Designing a minibinder against an autoinducer binding domain

The target is an autoinducer binding domain-containing protein from Betaproteobacteria.

Target sequence: MLPGGYSAVMQARDRGEFREEVVRFTHKLGFETVSAIAIIDHGMGKSEFINIDNTPADYGEPYADPTYYRRDPVMQHCKRQSVPIIWNQETYVEHGAADLWEQQATYGYRTGIAMALHLPEGKHFLLGVDRDQPLPADPEELQRLVADLQLFAVHAQDAAMRLLVPPRNSPNALR

Starting binder sequence: SSSRLVSVLFALFFLRRFFKGLSDVRLRVAVADGVSEDEIFRKIIESLRRGGSDGSDDIYIIVPVDS

The two are predicted to dock like this:
Amino acid sequence: MLPGGYSAVMQARDRGEFREEVVRFTHKLGFETVSAIAIIDHGMGKSEFINIDNTPADYGEPYADPTYYRRDPVMQHCKRQSVPIIWNQETYVEHGAADLWEQQATYGYRTGIAMALHLPEGKHFLLGVDRDQPLPADPEELQRLVADLQLFAVHAQDAAMRLLVPPRNSPNALR
Amino acid sequence: SSSRLVSVLFALFFLRRFFKGLSDVRLRVAVADGVSEDEIFRKIIESLRRGGSDGSDDIYIIVPVDS
Repeated sequence: MLPGGYSAVMQARDRGEFREEVVRFTHKLGFETVSAIAIIDHGMGKSEFINIDNTPADYGEPYADPTYYRRDPVMQHCKRQSVPIIWNQETYVEHGAADLWEQQATYGYRTGIAMALHLPEGKHFLLGVDRDQPLPADPEELQRLVADLQLFAVHAQDAAMRLLVPPRNSPNALR
Repeated sequence: SSSRLVSVLFALFFLRRFFKGLSDVRLRVAVADGVSEDEIFRKIIESLRRGGSDGSDDIYIIVPVDS
């Protein structure tokens, strides 16, 4: 049973409180790491990317090869669909990306759930949770985790857009 | 429009697992028409490697057409 308070994240007053609420929910759901990403497409070739995560500090050299990042099947799914993706090693093997999974697994990214909310006004909110353990084997338990994460994401995106977007006057807000 | 830029920004989700420079960061990116996804990605990575993050972590990246 997921604990109540999906809307508690909406009470966050700043980026730090938002991060704390996101991490708290992630841990209660049984996952170790989370990334909450806001992408804002302003049009005319202008966009913003805002990331809040609890990723551990000790990582290797980043890949600079742009063709490498295109192979991640979780990102490709989330880019095109709002339906959550449940992923594990088999997901990556089935998409010809077993090497990507093998590398990320050394950092504890063995299983997870990710989703993107594609919102009005060019806004996208991505939420991904990861852990170093198998996902629940019981389909009903797994389904409840996905549903709870998605319900949380809806509330988290509202807070994220309010707190992470710069405080700039909207022309429409002045009328 | 901005579809190529947004596509690259989605791909940064994968990179966050390996690149600490994306943690708690805000990127503001402006890209000229006709610039490829590969060039956008390279410019973003180059900018992140040079630093410039601070307490606000606002990073501005401009990707022009070839001069």

All structures and binding effects described here come from computation, and none has been measured.

Step 1 applies F18M/L22T/R42W to the starting binder, our first template, and computed binding goes down sharply. Binder Phe18 lies against target Gln103, Gln104 and Tyr107, whereas methionine contacts Pro62 instead. In the binder's loop, Thr22 loses the backbone hydrogen bond to target Asn51, and in its second helix, Trp42 trades target Pro66 for Ala64. Losing the aromatic packing may matter, but the mutations cannot be judged separately.

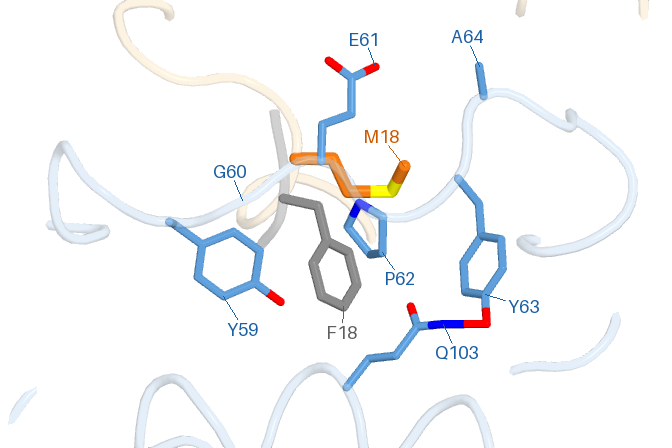
F18M near target Pro62 and Gln103, with the old side chain gray, the new one orange and target residues blue. Each close-up shows one of several predicted models, with close polar atoms joined by dashes; only those that persist from model to model count as bonds in the text.

Step 2, L5I, is expected to reduce affinity. In the binder's first helix, Leu5 rests on target Lys46 and Ser47. Isoleucine keeps these and adds Gly45, so the contacts do not explain the decline. Side-chain shape may matter, as isoleucine branches close to the backbone and suits a helix less well.

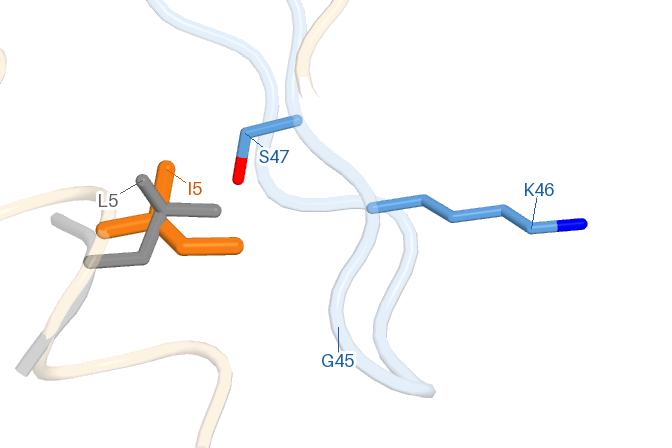
L5I beside target Gly45, Lys46 and Ser47.

In step 3, R16K is predicted to be harmful. Arg16, in the same helix, hydrogen-bonds to target Ser35 and forms a salt bridge with Asp130. Lysine keeps the Ser35 bond and touches Asn51, but loses the bridge. Conserving a charge does not guarantee conserving its interactions, though that loss need not be the cause.

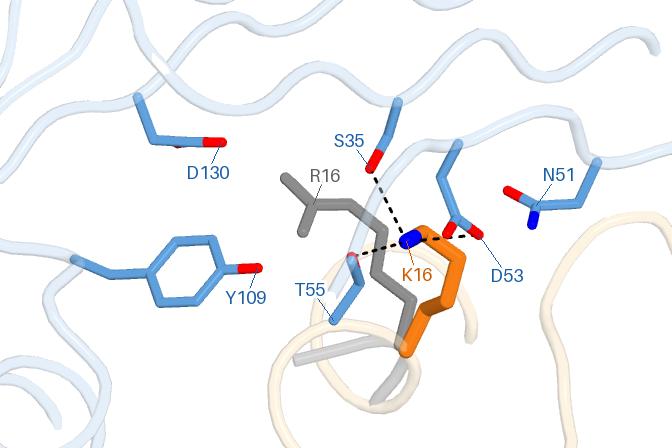
R16K with target Ser35, Asn51 and Asp130.

Computed binding falls steeply with L27R in step 4. Leu27 belongs to the binder's first strand, pairing with the backbone of target Phe49 and packing against that residue. Arginine does both too, but binder Leu12 loses Phe49, and binder Ser23 loses its hydrogen bond to target Asp53. A charge probably fits poorly in this hydrophobic cluster.

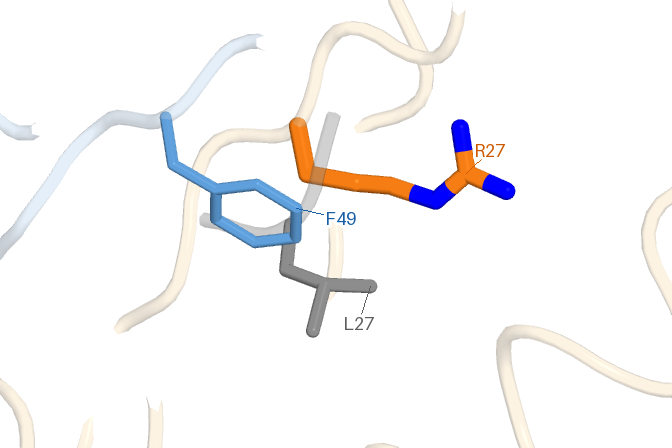
L27R next to target Phe49.

Step 5, S2D/L5Y, is expected to reduce affinity greatly. Binder Ser2 hydrogen-bonds to target Asp41 and the Gly45 backbone, while aspartate keeps only a bond from its own backbone to Asp41. Tyr5 bonds to the backbone of target Gly45 and Lys46 but gives up leucine's packing on Lys46 and Ser47. Neighbouring negative charges, the bulky ring or both could be responsible.

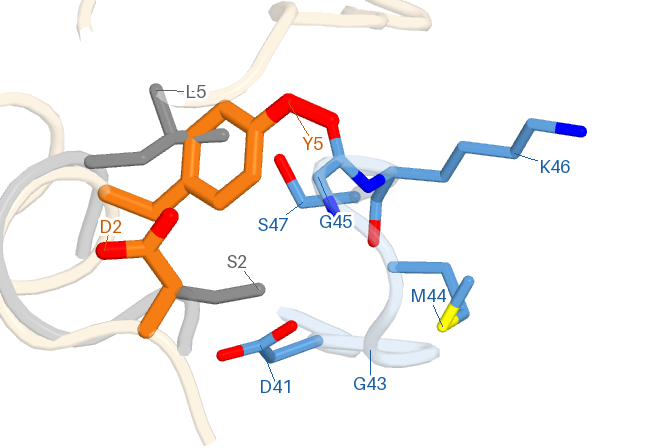
S2D/L5Y near target Asp41, Gly45, Lys46 and Ser47.

Step 6, R16S, is expected to enhance affinity, and this design becomes the template. Serine keeps the hydrogen bond to target Ser35 and adds one from its backbone to Thr55, while binder Arg17 and Phe18 gain contacts with target Tyr109. The salt bridge from position 16 to Asp130 is therefore dispensable. Since serine outperforms both arginine and lysine, a small polar residue may let the helix settle more closely.

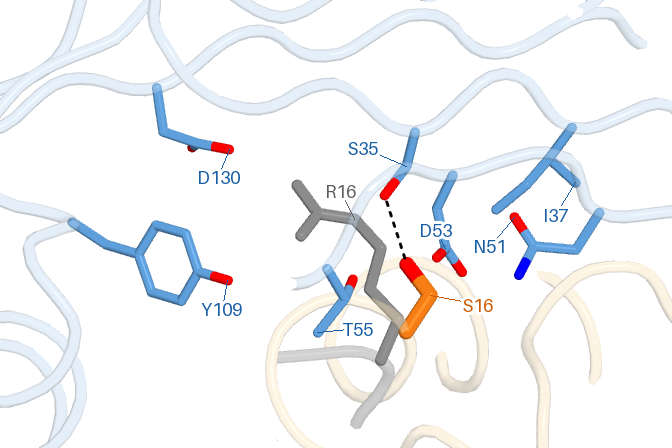
R16S with target Ser35, Thr55, Tyr109 and Asp130.

In step 7, D24Q leaves computed binding about the same and is not retained. At the start of the binder's first strand, glutamine gives up aspartate's salt bridge to target Arg19, keeps the backbone pairing with Asn51 and adds hydrogen bonds to Asp53. These changes may offset one another.

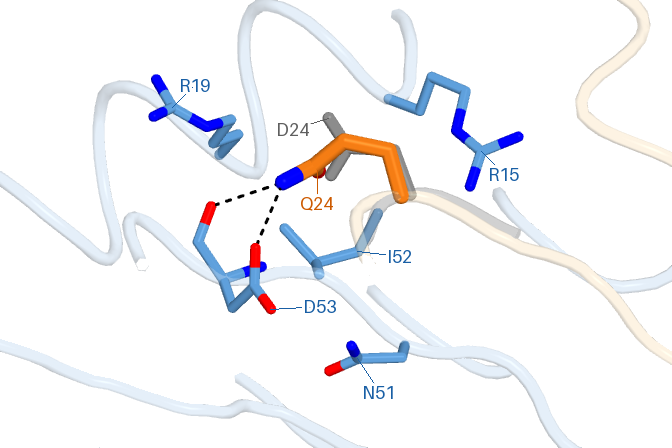
D24Q among target Arg19, Asn51 and Asp53.

V31Q, in step 8, is predicted to be very harmful. Val31, further along that strand, pairs with the backbone of target Gly45. The mutant cannot be placed reliably on the target, so its contacts offer no explanation. Valine favors strands, and replacing it may disturb the pairing or the binder's fold.

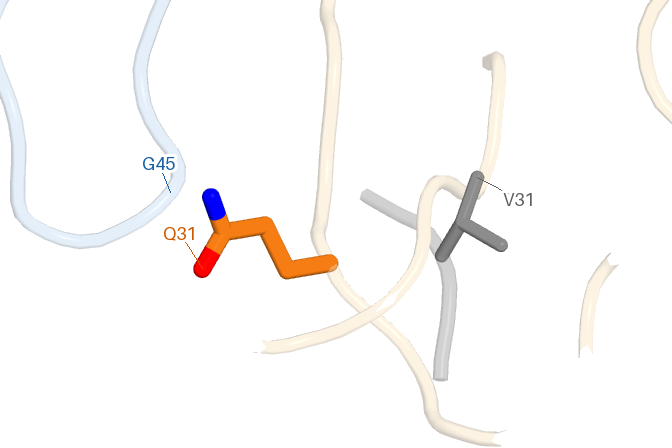
V31Q beside target Gly45.

With A30E/G52A in step 9, computed binding goes up, and the template takes both mutations. Binder Ala30 only grazes target Gly45 and Lys46, whereas glutamate packs against Lys46. Their charges are complementary, although no salt bridge appears. Binder position 52 has no stable target contact before or after, but alanine could steady the second helix. Either mutation could supply the gain.

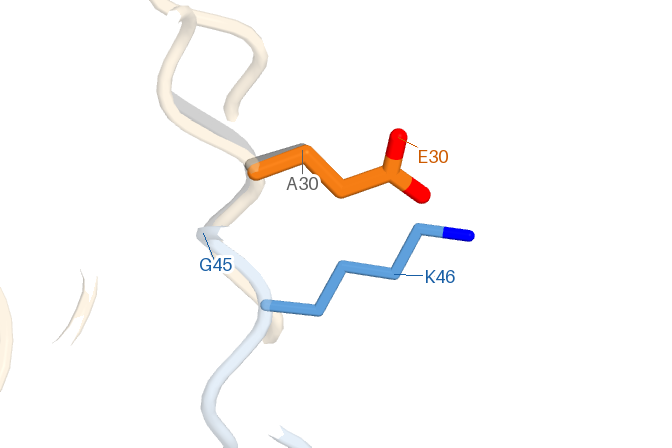
A30E near target Gly45 and Lys46.

Step 10 introduces V6I/V25A, which is expected to reduce affinity. Binder Ile6 still touches target Asp41, and Ala25 still pairs with the Asn51 backbone. Elsewhere, binder Phe14 loses target Met75, and binder Arg26 approaches the similarly charged target Arg15, though binder Arg28 regains a salt bridge with target Glu48. Alanine's weaker strand preference might contribute, but the cause is unresolved.

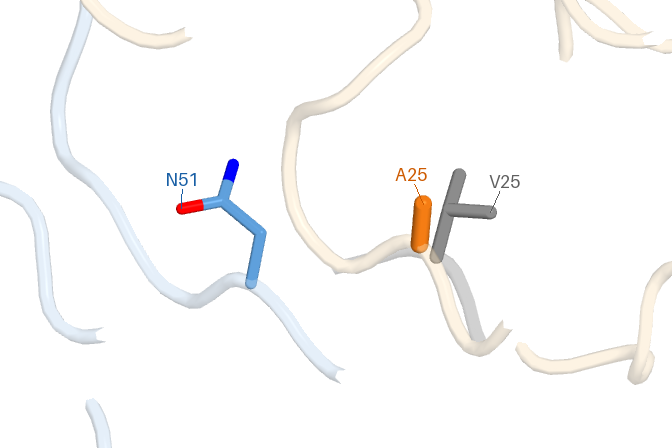
V25A beside target Asn51.

A large drop in computed binding follows L5F/L15F/R49E in step 11. Binder Phe5 adds contact with target Gly45, and Phe15 with Ala64, yet binder Ser2 loses its hold on target residues 43 to 45. Reversing the charge at binder position 49 also removes a salt bridge to target Glu61. Crowding near the helix's start and the lost charge pair are both plausible causes.

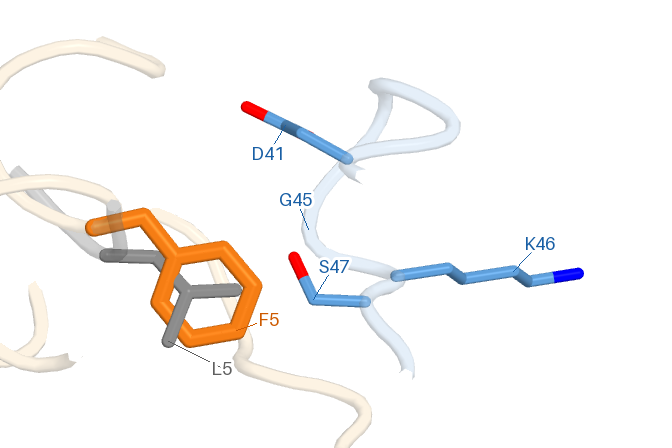
L5F with target Gly45, Lys46 and Ser47.

Step 12, K20R/F41I, is predicted to be strongly harmful. In the binder's loop, Lys20 hydrogen-bonds to target Thr55 and Asp58 and packs against Ala57 and Asp58, but arginine keeps only Ala57. In the second helix, Ile41 retains target Tyr69 and exchanges Ala64 for Pro66. Binder Ser2 again loses contacts. The weakened loop attachment may matter, though neither mutation is tested alone.

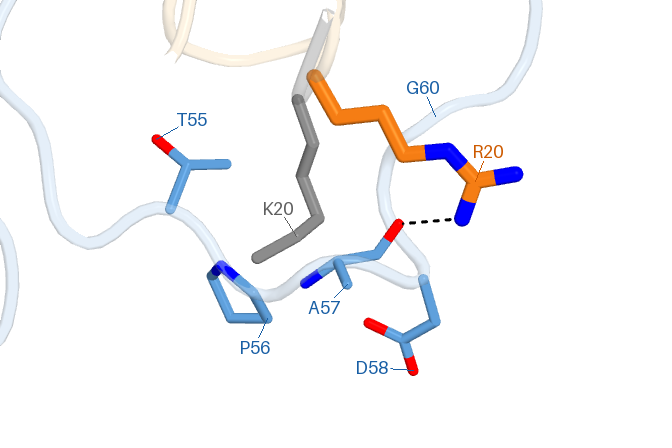
K20R near target Thr55, Ala57 and Asp58.

In step 13, F10Y/F14A/I59L is predicted to be harmless but no real improvement, so the template stands. Binder Phe10 sits among target Ile39, Cys78, Lys79, His118, His124 and Leu126. Tyrosine keeps most of this packing and hydrogen-bonds to His124. Binder Ala14 loses target Met75 but touches Tyr69, and binder position 59 stays without a lasting target contact. A gain from the hydroxyl could be masking a cost from removing the Phe14 ring.

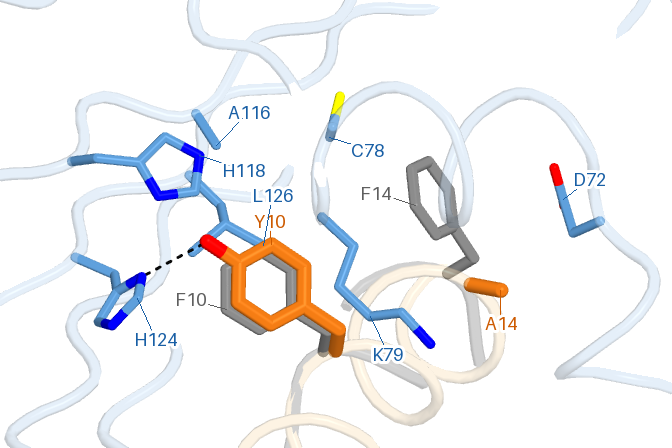
F10Y/F14A with target Asp72, Cys78, Lys79 and His124.

Step 14 combines F10Y/G21P/D24Q and is predicted to be helpful, giving a new template. Binder Tyr10 preserves phenylalanine's packing and hydrogen-bonds to target His118 and His124, which suits a hydrophobic site with polar partners. Binder Pro21, like glycine, only brushes target Asp58, but may stiffen the loop. Binder Gln24 replaces the salt bridge to target Arg19 with packing and bonds to the Asp53 backbone. D24Q alone was neutral on an earlier template, which hints at the other mutations without isolating either.

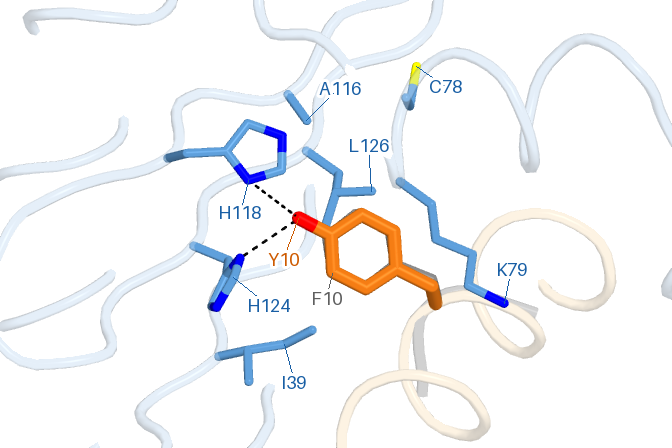
F10Y among target Ile39, Cys78, His118, His124 and Leu126.

Step 15, F19W/L27N/D38L, is expected to reduce affinity substantially. Binder Trp19 reaches target Pro62, where phenylalanine only skirts Asp58 and Gly60. Binder Asn27 adds a hydrogen bond to the target Phe49 backbone, but puts a polar group in a hydrophobic cluster. Binder Leu38 keeps target Pro66 and loses the salt bridge to Arg70. The result agrees with step 4 on position 27, although the other mutations may share responsibility.

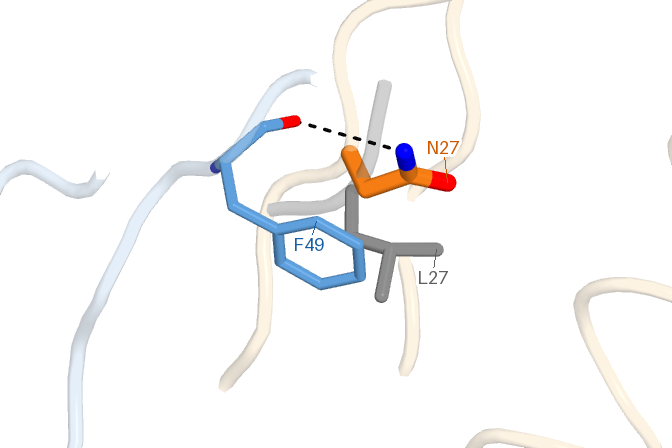
L27N next to target Phe49.

The best design is the template from step 14, carrying F10Y/R16S/G21P/D24Q/A30E/G52A. Its predicted binding is far better than that of the starting binder, and its interface is modelled with confidence.

Final binder sequence: SSSRLVSVLYALFFLSRFFKPLSQVRLRVEVADGVSEDEIFRKIIESLRRGASDGSDDIYIIVPVDS

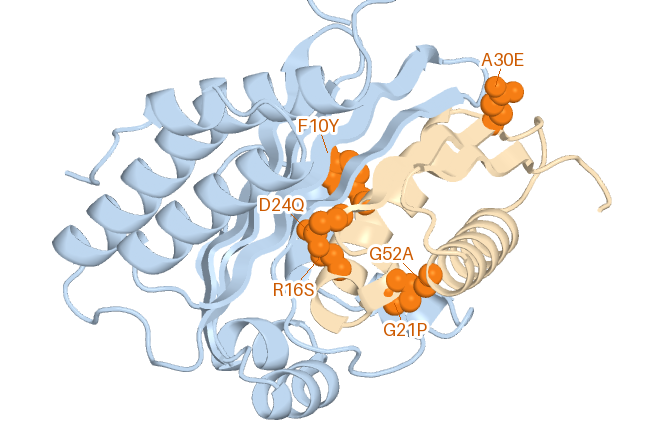
The final complex, with the target pale blue, the binder pale orange and side chains that differ from the start as orange spheres.

The predictions favor a binder that lays a largely hydrophobic helix on this target and pairs a strand with its backbone at Gly45, Ser47, Phe49 and Asn51. On the helix, the best design places Tyr10 by target His118 and His124, Phe13 by Ile37 and Leu126, and Phe18 by Tyr107 and Tyr109. Binder Arg17, never varied, bridges to target Asp130. Single mutations support leucine at binder position 5, a small polar serine at 16, hydrophobic leucine at 27 and valine at 31, while position 24 accepts aspartate or glutamine.

With less certainty, since the evidence comes from combined mutations, the predictions favor binder Ser2 near target Gly45, Lys20 near Thr55 and Asp58, Glu30 against Lys46, and the salt bridges from binder Asp38 and Arg49 to target Arg70 and Glu61. They disfavor isoleucine and probably aromatic rings at position 5, long basic side chains at 16, charged and probably other polar residues at 27, and glutamine at 31.